# Fitting a minibinder to the acetylase RimI

A phenylalanine, the first of an adjacent pair on one helix, marked the site studied here on ribosomal protein S18 acetylase RimI from Alphaproteobacteria. Variants of a 70-residue minibinder were each compared with the parent, the best design up to that point. All structures and outcomes were computed, so statements about binding describe the predicted quality of an interface and were never tested by experiment.

Target sequence: MYRFHHIRKATEDDIFFIRSLEMDPANTFVHSWDEATHHANLKDPAYHYFIAVDIEGHQLGYAILMDNAPGRVEWRRIIVARRGDGIGKAFMQAVLDYFFANHKAEVVWLDVYERNDRARHVYGKLGFTEVGEDLKTVPGERLVIMECPRPH

Starting binder: SFDEVAATLLSFEFDPELVALLREEFERSGAELESEGMRAVAKEVVKKNPRFKSQAGALMYMITFRLFPN

The predicted pose of the binder on its target:
């Protein structure tokens, strides 16, 4: 039964799973990071790794958030095992709820390819709004910058 | 075929010893080569060989979502 149930913090025991998702050709918008990079990130307090799990604890996806400016946290990565059944939205909502309850950040932000209409729609439903664009990070591509503010 | 399953698992960098143990248990148990049968095989192999615990979640992901598409 692979339905989203809750989140937990990742440990080094999750790295193989994380890399398997990154290596799957179906995840074409994500570059695979090597094992050493994930190990280093898990030890770095600026990186926050979360695992989506079902009621039995089966891993369903992962997310990485990064402290990279005062009061601002970047949502750096999210991959879920199966798209199109609401796991991604439910997972992101749980991470936002947990993170704002336990972190001082005033805003979580992300970038997304302008042409990725499905993702932009889902992020909108989660409370992200479009606040700018980035033409530099991926040469030749337009990225939309979206922000989700801490709830009052 | 199991040869195709094994090749895919190896391409995802699963430990070759784990893949060999999966083949051995698949053959011993008479399991069907599909998601439910292979999940049972995987659970038994990891139970007997806990040193592969760190690959268990990925193995279950592969069996459930990647190896046997519907």
């Amino acid at each position: 039964m692979y339905r989203f149930h809750h989140i937990r913090k990742a440990t080094e025991d999750d790295i193989f799973f994380i890399r398997s998702l990154e290596m799957d050709p179906a995840n074409t918008f994500v570059h695979s990071w090597d094992e050493a990079t994930h190990h280093a990130n898990l030890k770095d307090p600026a990186y926050h790794y979360f695992i989506a799990v079902d009621i039995e604890g089966h891993q369903l996806g992962y997310a990485i958030l990064m402290d990279n400016a005062p009061g601002r946290v970047e949502w750096r990565r999210i991959i879920v095992a199966r798209r199109g059944d609401g796991i991604g939205k439910a997972f992101m909502q749980a991470v936002l709820d947990y993170f704002f309850a336990n972190h001082k950040a005033e805003v979580v932000w992300l970038d997304v390819y302008e042409r990725n209409d499905r993702a932009r729609h889902v992020y909108g439903k989660l409370g992200f709004t479009e606040v700018g664009e980035d033409l530099k990070t991926v040469p030749g591509e337009r990225l939309v910058i979206m922000e989700c503010p801490r709830p009052h | 075929s199991f040869d195709e399953v094994a090749a895919t698992l190896l391409s995802f960098e699963f430990d070759p010893e784990l893949v060999a143990l999966l083949r051995e248990e698949f053959e011993r148990s008479g399991a069907e080569l599909e998601s439910e049968g292979m999940r049972a095989v995987a659970k038994e192999v990891v139970k007997k060989n806990p040193r592969f615990k760190s690959q268990a979640g990925a193995l279950m992901y592969m069996i459930t979502f990647r190896l046997f598409p519907n």

Residues of RimI are marked "target" below, and all others belong to the binder. In the starting model, F14, Q55 and A58 gathered around that phenylalanine, target F16. F12 lay against target S20, M23 and D24, while E13 and R66 formed salt bridges with target R19 and D24, respectively. Along helix 4, Y61, T64 and F65 covered a surface that included target Y2, F17, L21, A81 and R82.

## 1. F14Y

With the mutation F14Y, computed binding went down. This loop residue still rested on target F16 and gained a hydrogen bond to target S20, which Y61 now also touched. The new bond may not have repaid the cost of taking a hydroxyl out of water. The parent was kept.

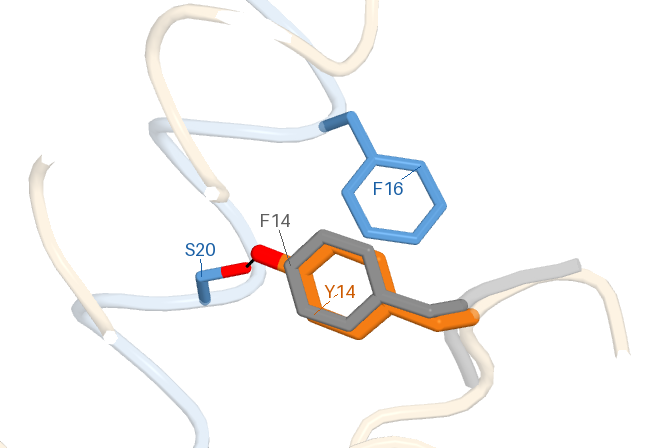
F14Y beside target F16 and S20, with the old side chain in gray, the new one in orange and target residues in blue. Dashes in these pictures mark polar contacts in a single prediction; the discussion ignores those that don't recur across predictions.

## 2. E13D and F14Y

Pairing E13D with F14Y also lowered computed binding. Y14 made the same contacts as before. Next to it in the loop, the shorter aspartate preserved the salt bridge to target R19 but no longer reached target M23. Since F14Y was unfavorable alone, the cost of that lost contact remained unclear.

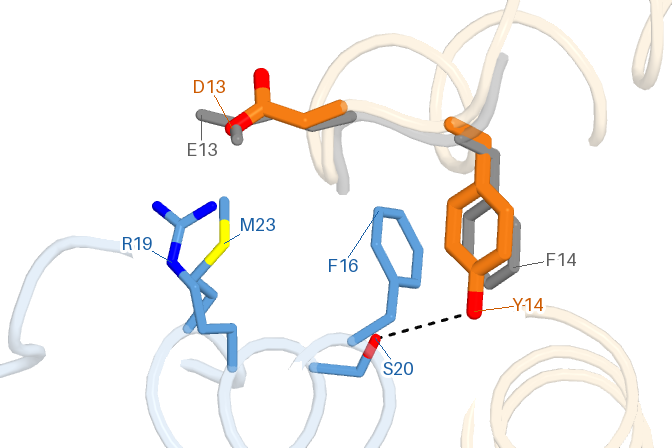
E13D and F14Y with target F16, R19, S20 and M23.

## 3. G57H

G57H sent computed binding sharply down. The glycine, in helix 4, had only grazed target F17 and Q59, and the histidine variant could not be placed reliably on the target. A ring probably needed more room than this position offered.

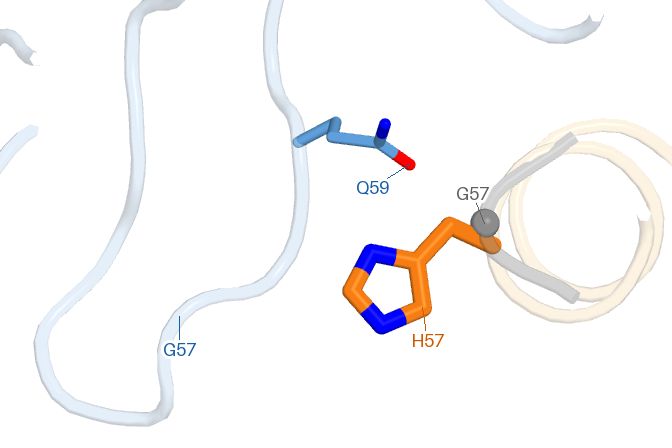
Binder mutation G57H near the target's own G57 and Q59.

## 4. K53R

Computed binding held about steady with K53R. The lysine in helix 4 had been at the fringe of target D13, and arginine made no lasting contact. Exchanging positive side chains seemed to matter little there, and K53 stayed.

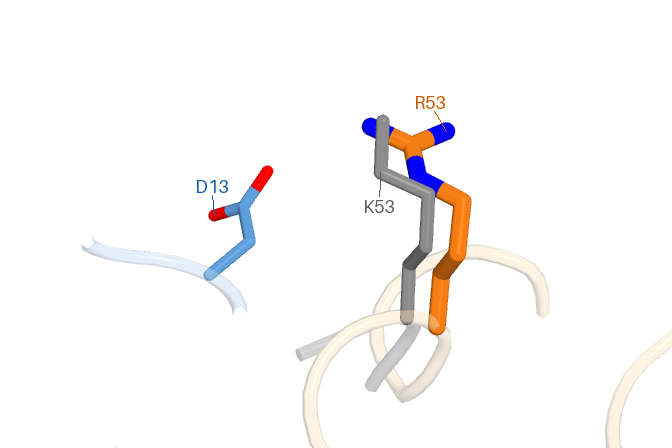
K53R with target D13.

## 5. A58I

The A58I variant showed a steep drop in computed binding. The alanine methyl on helix 4 had nestled against target F16 and F17, whereas isoleucine gave no dependable model of the complex. Its branched side chain was likely too bulky to fit against those rings.

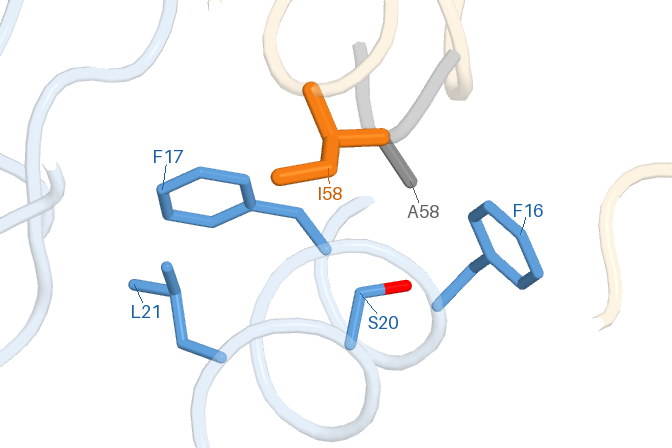
A58I facing target F16, F17, S20 and L21.

## 6. F65M

F65M left computed binding about where it was. Methionine at this helix 4 position retained target A81 and R82 but lost target Y2, and A58 and Y61 both lost contact with target F17. A flexible hydrophobic chain apparently sufficed, although the contacts did not explain why those losses cost so little. The parent kept F65.

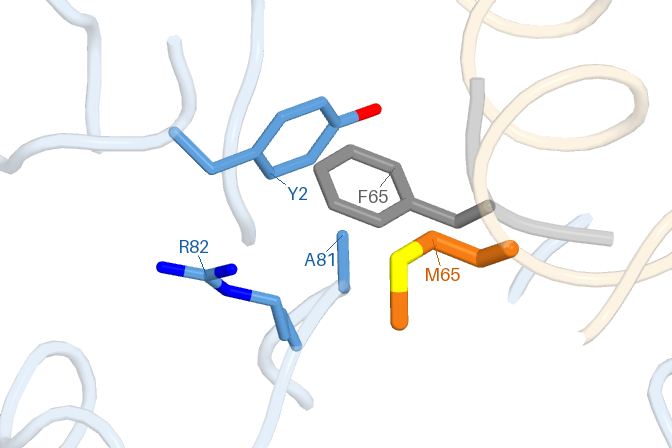
F65M among target Y2, A81 and R82.

## 7. V46I and Y61W

When V46I and Y61W were made together, computed binding went up. Y61 had lain against target F17, L21 and A81 and formed a hydrogen bond with target D24. The larger tryptophan gave up that bond but spread across target F17, S20, L21, D24 and A81. It also made a backbone hydrogen bond with target Y2 and a hydrogen bond to the main chain of target A81, a residue that F65 ceased to touch.

Position 46, in helix 3, had no persistent target contact before or after. The broad indole ring was therefore the likelier source of the gain, but neither mutation was tested alone. Both were carried forward in the new parent.

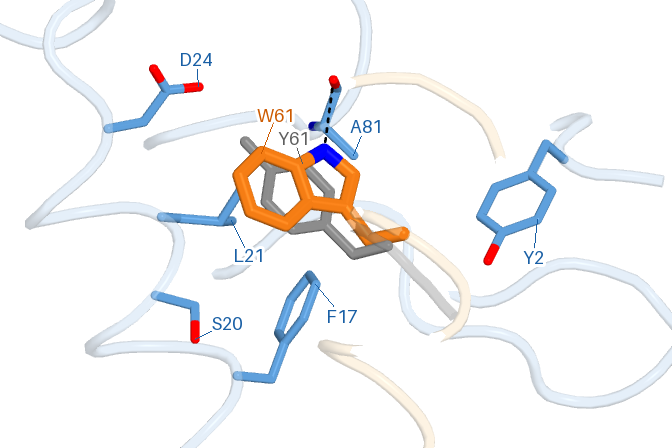
Y61W with target Y2, F17, S20, L21, D24 and A81.

## 8. F14S and F65L

The combination of F14S and F65L brought computed binding far down. Serine scarcely reached target F16, while leucine kept target Y2 and R82 and added target A81. W61 gained packing against target Y2 and exchanged its hydrogen bond to target A81 for one to target S20, and A58 lost target F17. Uncovering target F16 was a plausible cause, though the two mutations could not be separated.

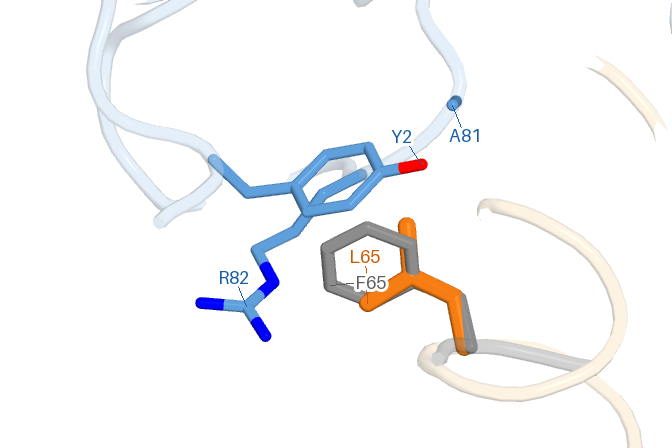
F65L beside target Y2, A81 and R82.

## 9. G57N

Computed binding fell heavily with G57N. Where glycine had skimmed target Y2, F17 and Q59, asparagine pressed against target Q59 and formed a hydrogen bond to it. As with histidine, the cost of fitting in a side chain seemed to dominate, even with a new bond available.

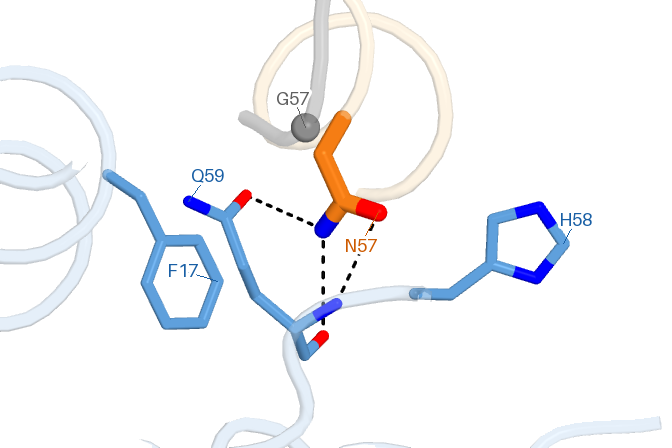
G57N near target F17, H58 and Q59.

## 10. F12T and F65G

Together, F12T and F65G caused a large fall in computed binding. F12 in helix 1 had covered target S20, M23 and D24, and F65 had met target Y2 and R82. Without these rings, no reliable bound arrangement emerged. Lost hydrophobic surface or a helix loosened by glycine could have contributed, and neither mutation could be singled out.

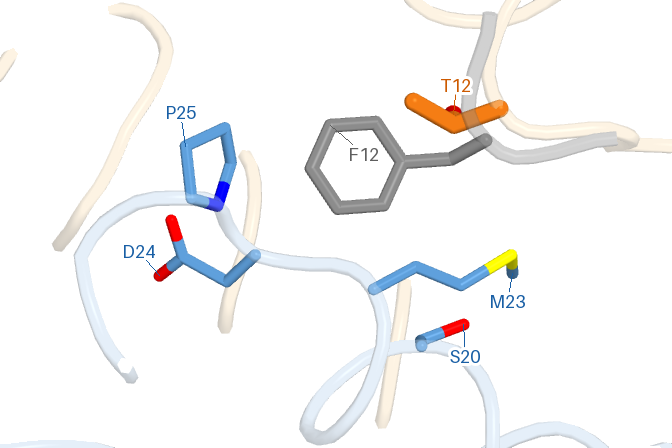
F12T with target S20, M23, D24 and P25.

## 11. E34D

E34D made no appreciable difference to computed binding. Neither acid at this loop position stayed in touch with the target, consistent with a conservative change outside the interface. It was not carried forward.

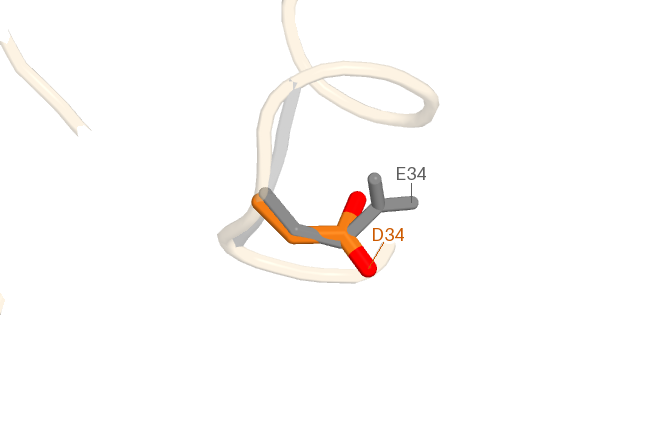
E34D, with no target residue near enough to be drawn.

## 12. R66K

With R66K, computed binding rose. Arginine in helix 4 had both leaned on target D24 and formed a salt bridge with it, and lysine kept only the salt bridge. Its smaller charged group may have fitted better near W61, which also touched target D24, but the contacts alone did not explain the gain. This variant became the parent.

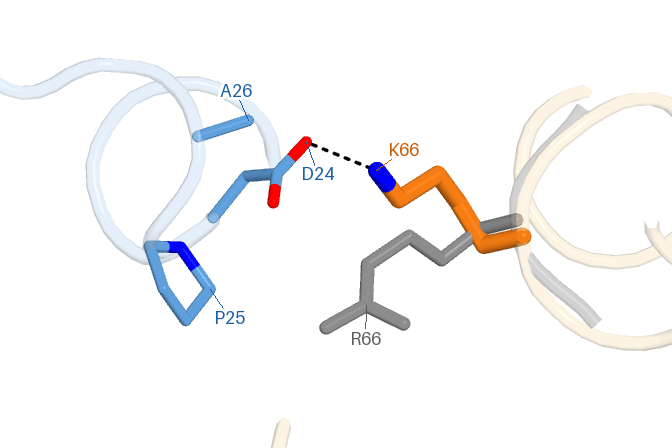
R66K beside target D24, P25 and A26.

## 13. F14R and Q55M

Computed binding dropped steeply in the variant carrying F14R and Q55M. Both original residues had rested against target F16, and after the change the binder's placement was uncertain. A charge in place of the ring at position 14 was a reasonable suspect, but Q55M was never examined alone.

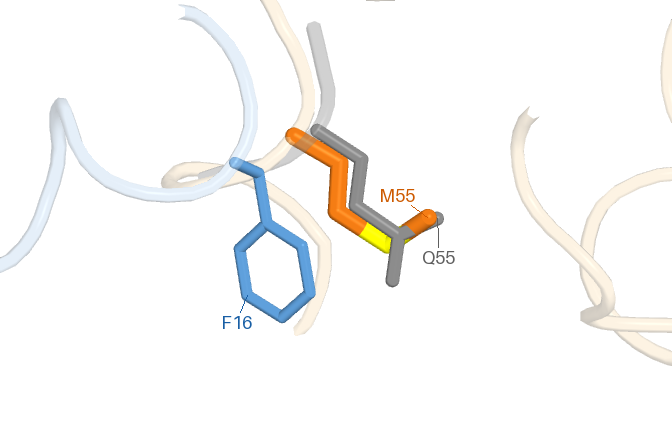
Q55M next to target F16.

## 14. W61N

W61N drove computed binding far down. Of the tryptophan's contacts, asparagine retained only target F17, and the hydrogen bonds with target Y2 and A81 disappeared. F65 picked up target A81 and K66 settled against target D24, but this evidently could not replace a large ring at the center of the interface.

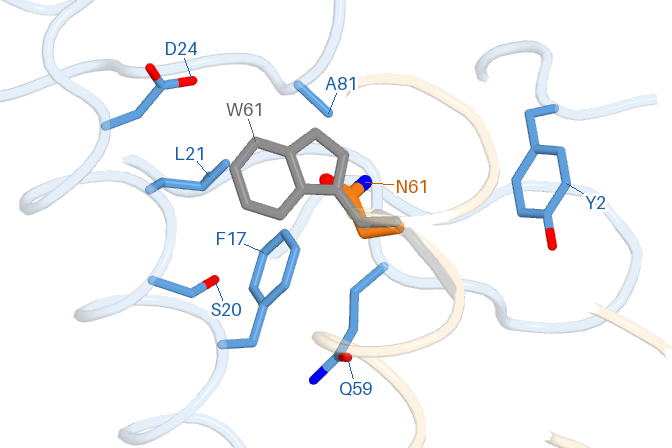
W61N with target Y2, F17, S20, L21, D24, Q59 and A81.

## 15. G57N

Repeated on the parent containing K66, G57N again cut computed binding severely. Asparagine made the same contact and hydrogen bond with target Q59. This time W61 lost target F17 and its backbone hydrogen bond with target Y2, and T64 also came away from target Y2. The side chain appeared to push helix 4 out of its seat.

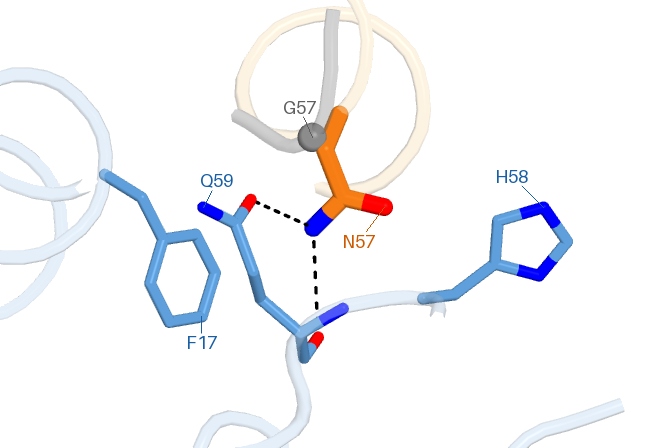
G57N in the K66 parent, with target F17, H58 and Q59.

## 16. F14W

A large decline in computed binding followed F14W. Phenylalanine had sat against target F16, but tryptophan yielded no trustworthy placement. Taken with F14Y, this suggested that the loop position needed a ring of the appropriate size and polarity, and that being aromatic was not enough.

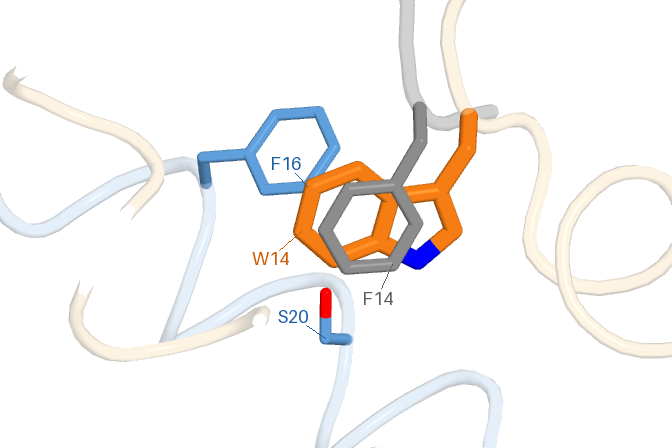
F14W beside target F16 and S20.

## 17. S54A

After S54A, computed binding was essentially unchanged. Serine and alanine at this helix 4 position both merely brushed target D13 and F16, so the hydroxyl seemed dispensable. The parent retained S54.

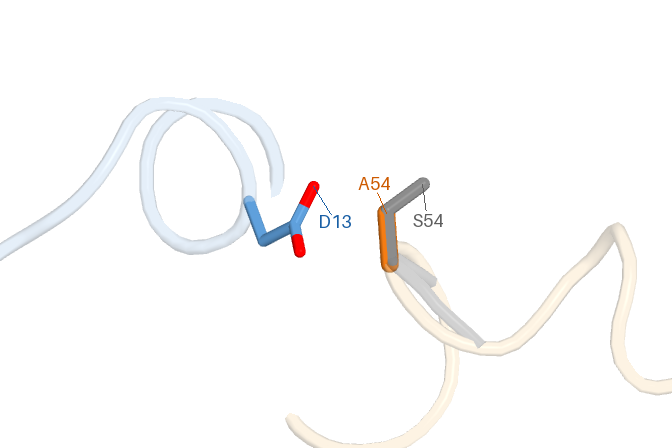
S54A near target D13.

## 18. F14W and F65Q

Combining F14W with F65Q took computed binding sharply down. The phenylalanines had contacted target F16 at position 14 and target Y2 and R82 at position 65, and the variant had no well-defined position on the target. F14W alone had already produced a large fall, so little could be learned about glutamine.

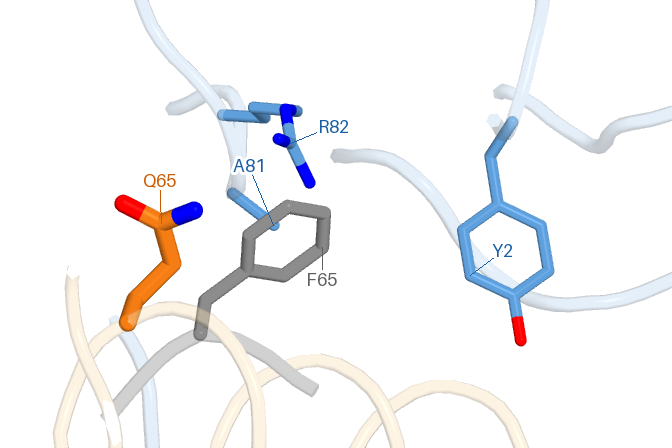
F65Q with target Y2, A81 and R82.

## 19. G57F

Computed binding went far down with G57F. The new ring lay against target H58 and Q59, where glycine had made only glancing contact with the target. Meanwhile, W61 lost target F17 and its backbone hydrogen bond with target Y2. Histidine, asparagine and phenylalanine thus all supported the inference that glycine let helix 4 approach closely.

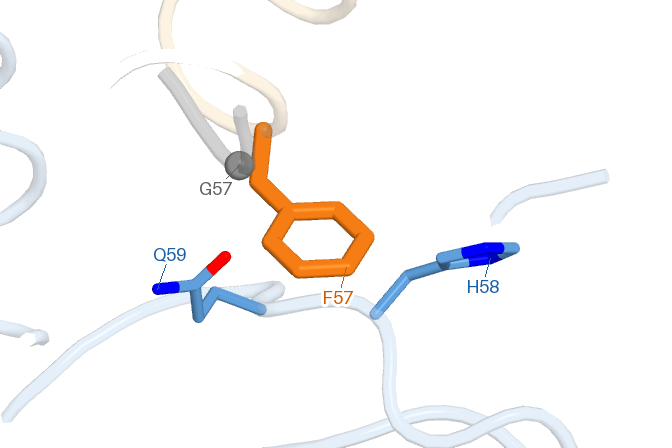
G57F against target H58 and Q59.

## The final design and what the target favors

The best design was variant 12, which carried V46I, Y61W and R66K. Its computed binding was far above that of the starting binder, and its interface was predicted with confidence.

Final binder: SFDEVAATLLSFEFDPELVALLREEFERSGAELESEGMRAVAKEVIKKNPRFKSQAGALMWMITFKLFPN

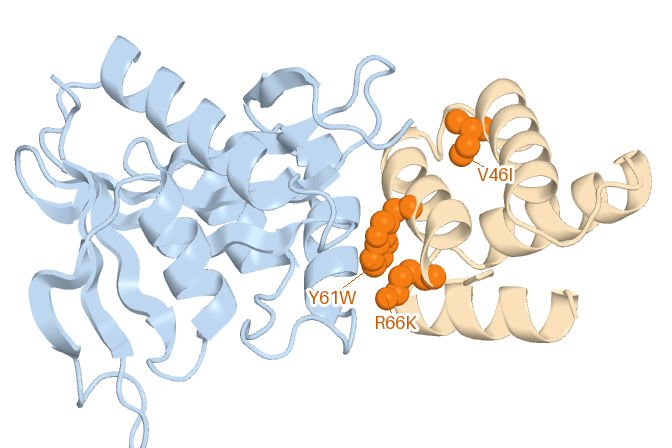
The final complex, with the target in pale blue, the binder in pale orange and the side chains changed by V46I, Y61W and R66K as orange spheres.

The predictions favored a closely seated helix 4, with tryptophan at position 61 spanning target F17, S20, L21, D24 and A81, and with the very small G57 and A58 one turn away. They favored phenylalanine at position 14 against target F16, and lysine over arginine at position 66 for the salt bridge to target D24. Position 65 accepted either phenylalanine or methionine beside target R82.

The final interface also included F12 against target S20, M23 and D24, E13 paired with target R19, Q55 on target F16, T64 on target Y2 and R39 on target M1, although none of these was varied alone. Conservative mutations at the peripheral positions 34, 53 and 54 offered no predicted gain.

The changes to avoid, according to the models, were added bulk at 57 or 58, a small polar residue at 61, and a larger or more polar ring at 14. New hydrogen bonds to target S20 or Q59 did not rescue such variants, and the predictions favored preserving the close fit around target F16 and F17.